# Mutating a minibinder against a Rieske domain-containing protein

The starting design was an 89-residue minibinder that laid its second helix and third strand against a loop-rich patch of the target, a Rieske domain-containing protein.

Target sequence: MVALGTDWTLAGHTGEIPVGQVKQVTVGDLRLAVCNLDGSFFAIEDVCTHDNGPLNQGCLEGEEIECPRHGALFNVRTGVATGMPAVMPVRTFAVQVDGDAIYVHVA

Starting binder sequence: GKIYRIEHEFYFYKGGRLVKRIIVVVNPLPNEDFNLSDFNEVYEAFKELGFDEEEEKRKFIEALKRLKRRIRKGKLPEEEHIRYPFIIQ

The predicted pose of the binder on its target:
Amino acid sequence: MVALGTDWTLAGHTGEIPVGQVKQVTVGDLRLAVCNLDGSFFAIEDVCTHDNGPLNQGCLEGEEIECPRHGALFNVRTGVATGMPAVMPVRTFAVQVDGDAIYVHVA
Amino acid sequence: GKIYRIEHEFYFYKGGRLVKRIIVVVNPLPNEDFNLSDFNEVYEAFKELGFDEEEEKRKFIEALKRLKRRIRKGKLPEEEHIRYPFIIQ
């Protein structure tokens, strides 16, 4: 039993996002990139802060996601921009996994 | 093969104001590494504006490597404009 309260949203199931993969999930008006980093799941806003590129279409390598447009890098755990040309962080969202269900906190 | 034209535009801000702007236009071949000397004015700007020149140059060179990989995979438009903001407190 998971002690999840209000503001947690089902974002998918672990089997839908293989290790090293990223899936776009929409919650209300927010577009999220849900990342499977070696069996741990992380959620960031699916918008590159450099030029609004769709991060879900990029490559996840190590803890970093590479934007598909110009190769800006972001750490998916912290949202910090780690590679030029991006300088501003992306938003991050808490993730909880209950069984095979992935929940994100978007409040 | 394809012929690329890439504008690299560097913006340096201090206290919210733009204090320096540099544009470097390059025409790389798909299998050719970027000529790092094309960006000498940018390296001098790092030094002049108080950045850690060697660290910023290293980070920029890594960004160029990522961009080159995209060119090799055919994933970069043949004409592209890339903006690099730098913030000085």

On helix 2, binder residues K59, F60 and A63 gathered around target M84, while R66 and R70 hydrogen-bonded to the target's backbone. From strand 3, E80 and I82 met target H70, Y84 and F86 closed in on target M84, and R83 made a backbone hydrogen bond to target H50. Nothing here was measured; every structure and outcome is a prediction.

Each design was built on the best one so far, called the parent, and compared with it. Mutations always refer to the binder.

## Design 1: A63S

Modelled in complex with the target, the A63S variant appeared to be a weaker binder. Serine still touched target M84, as alanine had, but binder R70 stopped packing against target R69. A hydroxyl probably suited the greasy methionine less well than a plain methyl group did.

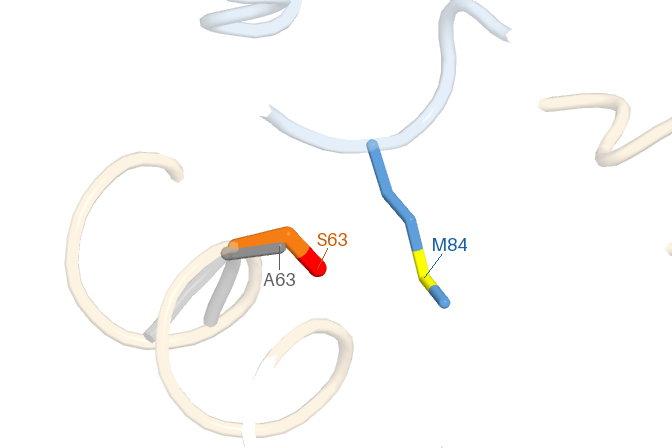
A63S beside target M84, with the old side chain in gray, the new one in orange and the target in blue. Only one of the repeated predictions is pictured each time, with dashes for its possible hydrogen bonds; the text follows the consensus of the predictions, so the two can differ.

## Design 2: R66Q

Here the mutation was R66Q, and predicted binding was greatly diminished. The arginine had lain against target E66 and L73 and hydrogen-bonded to the backbone of target G71 and M84. With glutamine, the binder could not be placed reliably, perhaps because the shorter, neutral side chain could not bridge those two segments.

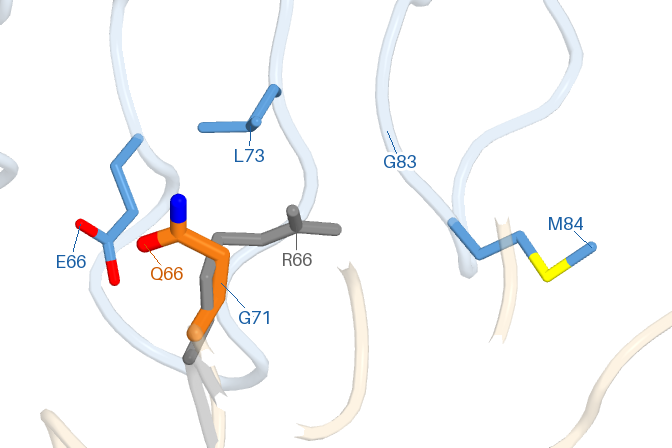
R66Q among target E66, G71, L73, G83 and M84.

## Design 3: E56Y, K59R, E80D

Together, E56Y, K59R and E80D yielded a far looser predicted binder. In the parent, E56 grazed target M84, K59 rested on it, and E80 hydrogen-bonded to target H70. The variant's position on the target was uncertain, and no single mutation could be blamed.

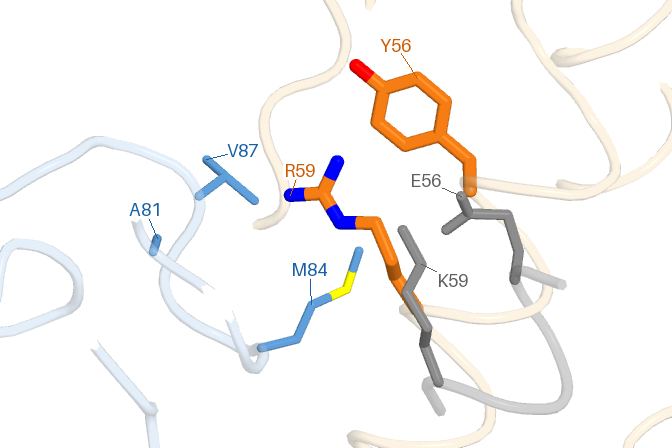
K59R and E56Y with target A81, M84 and V87.

## Design 4: R70L

After R70L, the binder was predicted to hold the target more tightly than the parent did. Leucine gave up arginine's hydrogen bonds to the backbone of target P68 and R69, keeping only the packing against target H70. Those bonds may not have repaid the cost of immobilizing a flexible, charged side chain and stripping away its water. R70L was carried forward.

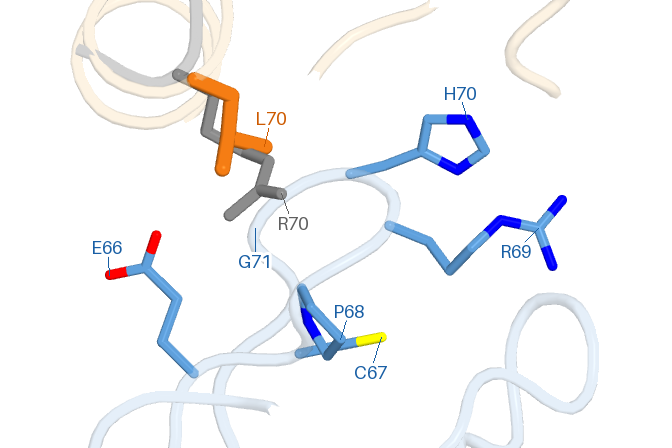
R70L alongside the target stretch from E66 to G71.

## Design 5: E56L

In the computed complex, the E56L variant bound far less favorably than the parent. Both glutamate and leucine merely brushed target M84, and binder L67 gained a contact with target H70. These contacts did not explain the loss.

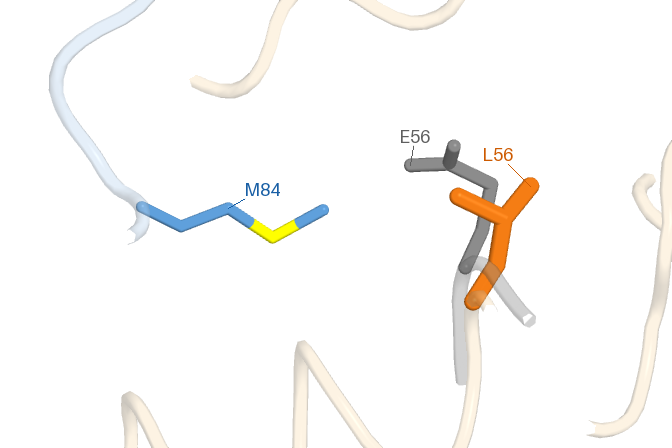
E56L near target M84.

## Design 6: V26T, Y43F, L70R

For V26T, Y43F and L70R, the prediction was much worse. Binder positions 26 (strand 2) and 43 (helix 1) had no consistent contact with the target before or after. Arginine at 70 recovered its bonds to the backbone of target P68 and R69. Undoing R70L probably contributed, though the other two mutations may have affected the binder's fold.

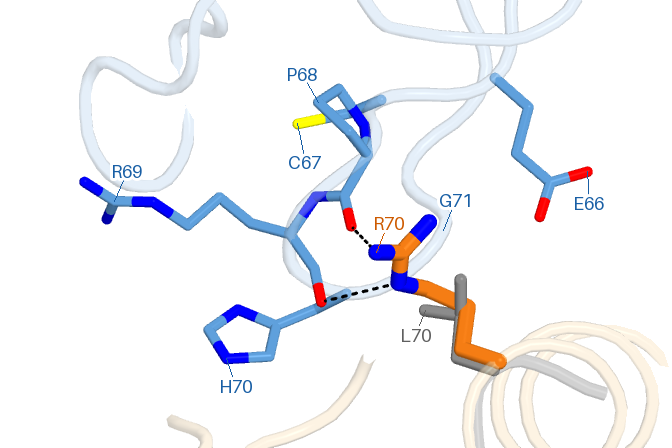
L70R with target residues including P68, R69 and H70.

## Design 7: R69Y, L70K, E80D

The variant carrying R69Y, L70K and E80D looked like a weaker binder when modelled with the target. On helix 2, tyrosine lost the salt bridge that binder R69 had made with target E66. Lysine formed its own bridge to that glutamate and bonded to the backbone of target C67 and P68, while D80 kept the hydrogen bond to target H70. The new polar contacts were evidently not enough, but the three effects could not be separated.

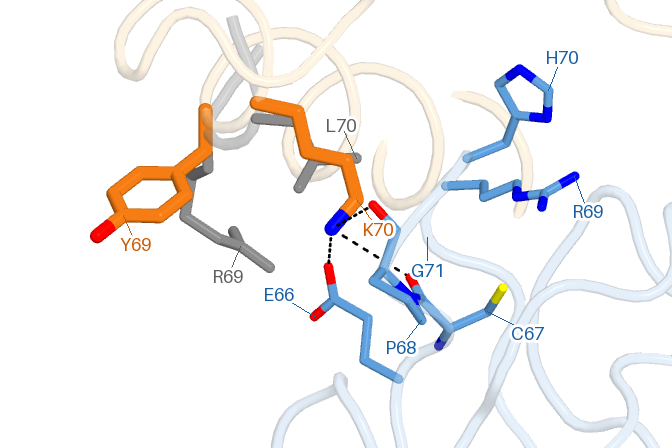
L70K and R69Y beside target E66 through G71.

## Design 8: H81S

This design tested H81S, which sharply reduced predicted binding. Binder H81, on strand 3, had no lasting contact with the target, yet the serine variant had no dependable docked arrangement. An indirect effect was plausible, since its neighbors E80 and I82 both met target H70.

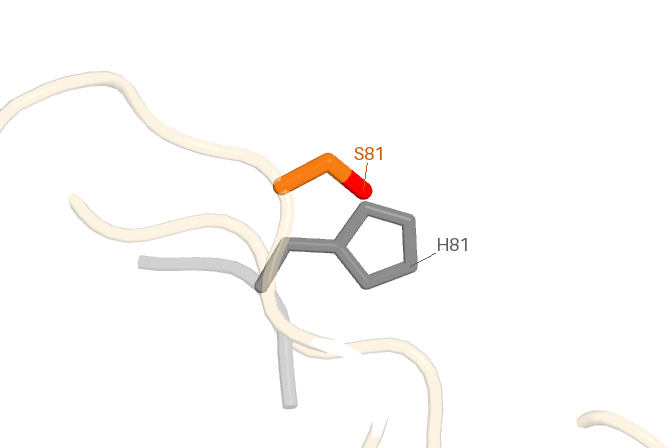
H81S, with no target residue near enough to draw.

## Design 9: L70Q

Applied to the parent, L70Q gave a looser binder in the prediction. Glutamine traded leucine's contact with target H70 for packing on target P68 and a hydrogen bond to target E66, while binder L67 came against target H70. As with arginine, the result suggested that nonpolar packing was worth more here than hydrogen bonding.

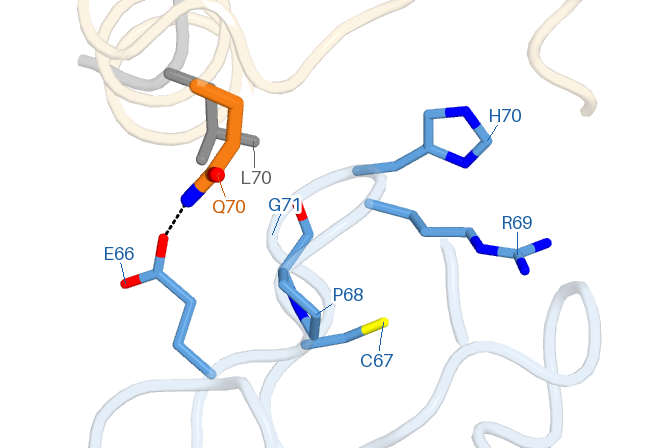
L70Q with target residues including E66, P68 and H70.

## Design 10: H81L

With H81L, the binder's computed hold was far looser than the parent's. The histidine had made no steady contact to lose, but the complex again became uncertain. Both a small polar residue and a hydrophobic one had now fared badly here, for reasons the contacts did not reveal.

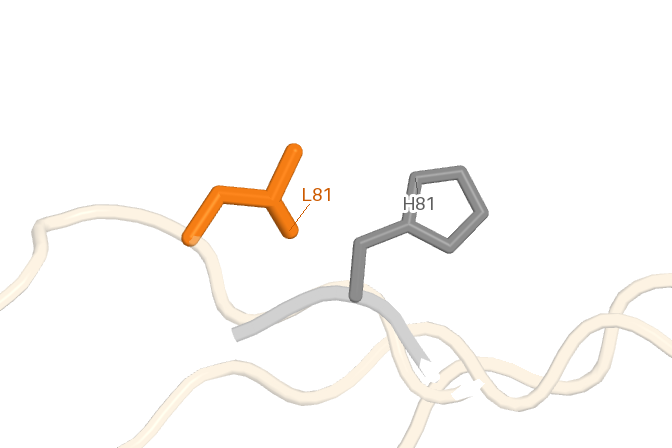
The H81L variant overlaid on the parent's pose, with no target residue close enough to show.

## Design 11: R66L, R83V, P85L

In modelling, the variant with R66L, R83V and P85L bound much less favorably, and no trustworthy placement emerged. In the parent, R66 had bonded to the backbone of target G71 and M84, R83's backbone had bonded to target H50, and binder P85 had leaned on target V87. Leucine's side chain cannot donate hydrogen bonds, which made R66L a likely but unproven cause.

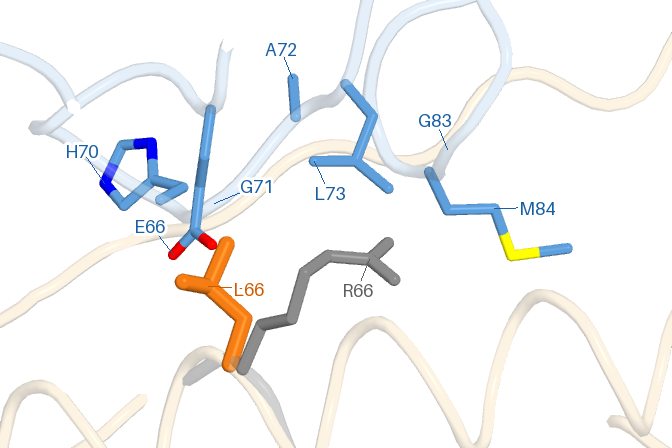
R66L overlaid on the parent's pose, near target E66, G71, L73 and M84.

## Design 12: R83D

The computed verdict on R83D was no real difference, so the parent stayed. Aspartate preserved the hydrogen bond from strand 3 to target H50. That bond used the binder's backbone, which probably explained why even a charge reversal was tolerated.

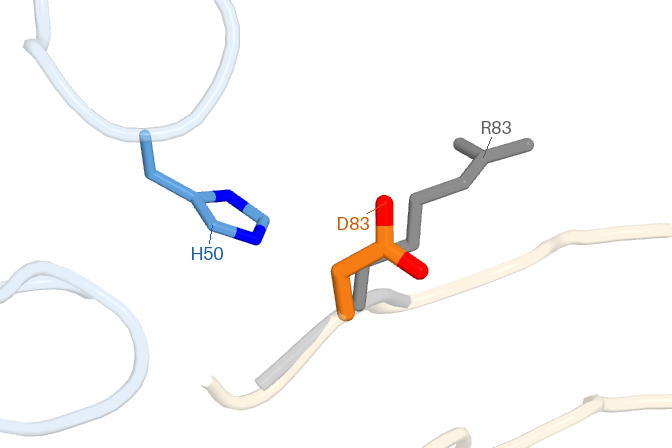
R83D next to target H50.

## Design 13: K59R, H81T, P85E

Modelled against the target, the variant with K59R, H81T and P85E appeared to be a stronger binder. Arginine rested on target M84 as lysine had, T81 lightly touched target H70, and E85 only skimmed target V87, where proline had packed. Threonine generally suits strands, which might have set it apart from serine and leucine, but these modest contact changes did not identify the source of the gain. All three mutations joined R70L in the new parent.

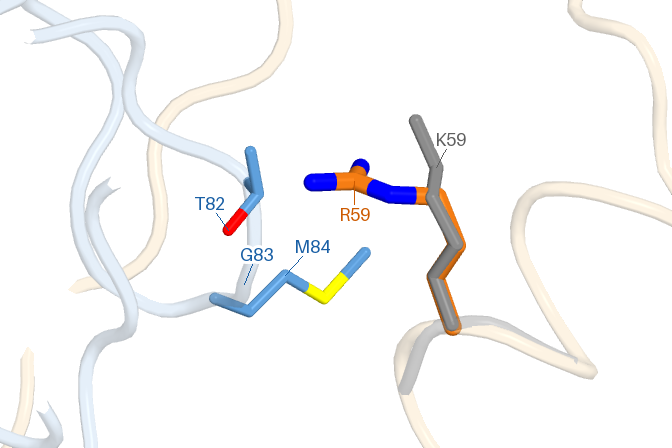
K59R beside target T82, G83 and M84.

## Design 14: L70R

Next came L70R alone, and it diminished predicted binding. In this parent, leucine lay against both target P68 and H70. Arginine kept the proline contact and added a hydrogen bond to its backbone, but lost the histidine. Covering the two rings with a nonpolar side chain seemed to count for more.

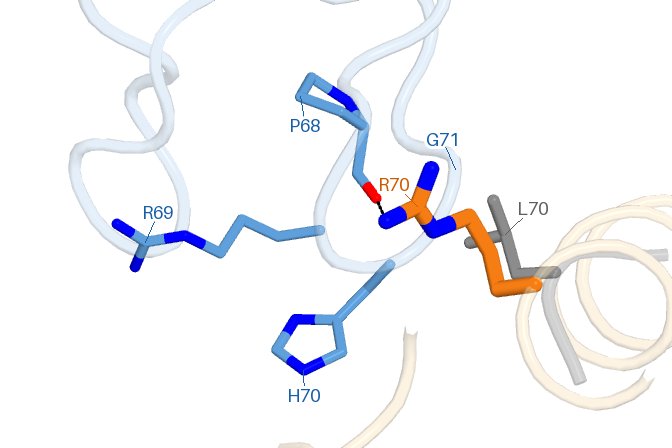
L70R with target P68, R69, H70 and G71.

## Design 15: E80L

Introducing E80L produced a binder expected to be looser than the parent. Glutamate had both packed against target H70 and hydrogen-bonded to it, whereas leucine hardly reached it. From this position, the histidine apparently needed a polar partner.

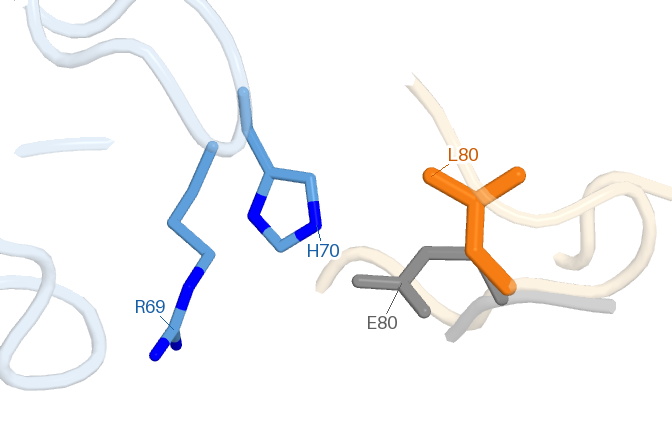
E80L near target R69 and H70.

## Design 16: R59N, R66N, E85I

After R59N, R66N and E85I, the modelled grip was far looser than the parent's. N59 scarcely met target M84, and N66 lost the backbone hydrogen bonds, retaining only glancing contact with target E66, G71 and L73. Binder position 85 remained marginal against target V87. Shortening the two arginines was the likeliest cause, though no mutation was tested separately.

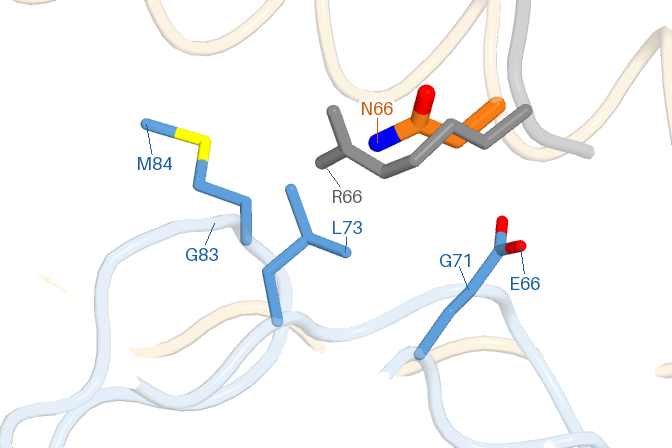
R66N among target E66, G71, L73, G83 and M84.

## Design 17: E80Y, I82Y, E85Q

In the calculations, the variant with E80Y, I82Y and E85Q bound far less favorably and could not be docked with confidence. Previously, E80 had bonded to target H70, I82 had nestled against target H70 and P85, and E85 had grazed target V87. Two bulky tyrosines may have crowded the histidine, but that remained a guess.

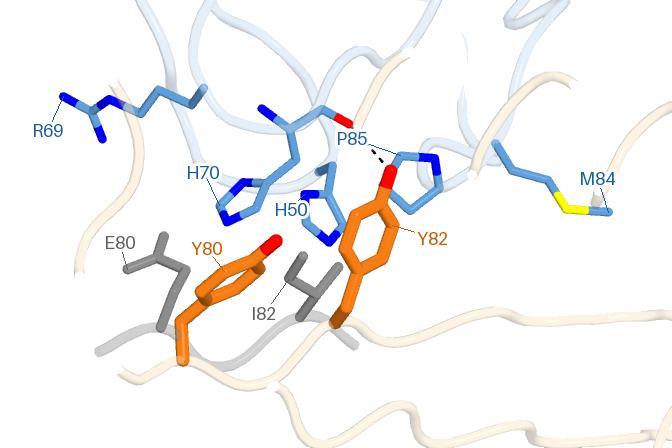
I82Y and E80Y with target H50, R69, H70, M84 and P85.

## The final design

The best overall was design 13, which carried K59R, R70L, H81T and P85E. Its predicted binding was far better than the starting design's, and its interface was modelled with confidence.

Final sequence: GKIYRIEHEFYFYKGGRLVKRIIVVVNPLPNEDFNLSDFNEVYEAFKELGFDEEEEKRRFIEALKRLKRLIRKGKLPEEETIRYEFIIQ

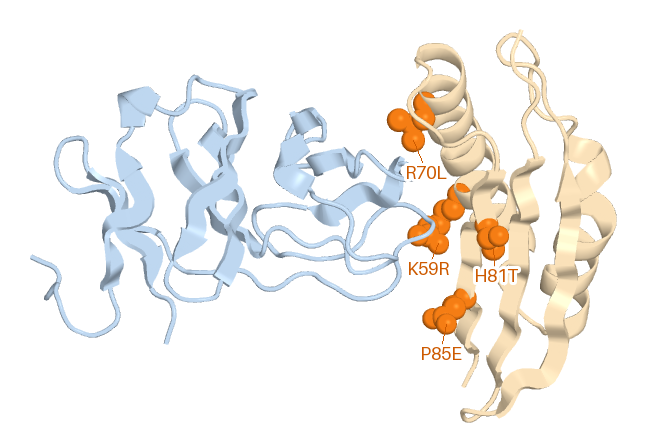
The whole final complex, with the target in pale blue, the binder in pale orange and the side chains of K59R, R70L, H81T and P85E as orange spheres.

## What this target wants from a binder

The predictions favored an interface built around target M84 and H70. The methionine was surrounded by binder R59, F60, A63, Y84 and F86, a mostly nonpolar group in which alanine did better than serine at 63. Arginine was preferred at binder 66, where it reached the backbone of target G71 and M84, and every design that replaced it fared far worse. Nearby, binder R69 supplied a salt bridge to target E66.

Target H70 was best served by hydrophobic packing from binder L70 and I82, plus a hydrogen bond from the carboxylate of E80. Binder position 83 bonded through its backbone and accepted either arginine or aspartate.

The predictions argued against long polar side chains at binder 70, leucine at 80 and, less certainly, bulky aromatics at 80 and 82. They also called for care at binder positions with little direct contact: glutamate was best left at 56, and 81 did well with histidine, or with threonine alongside K59R and P85E, but poorly with serine or leucine.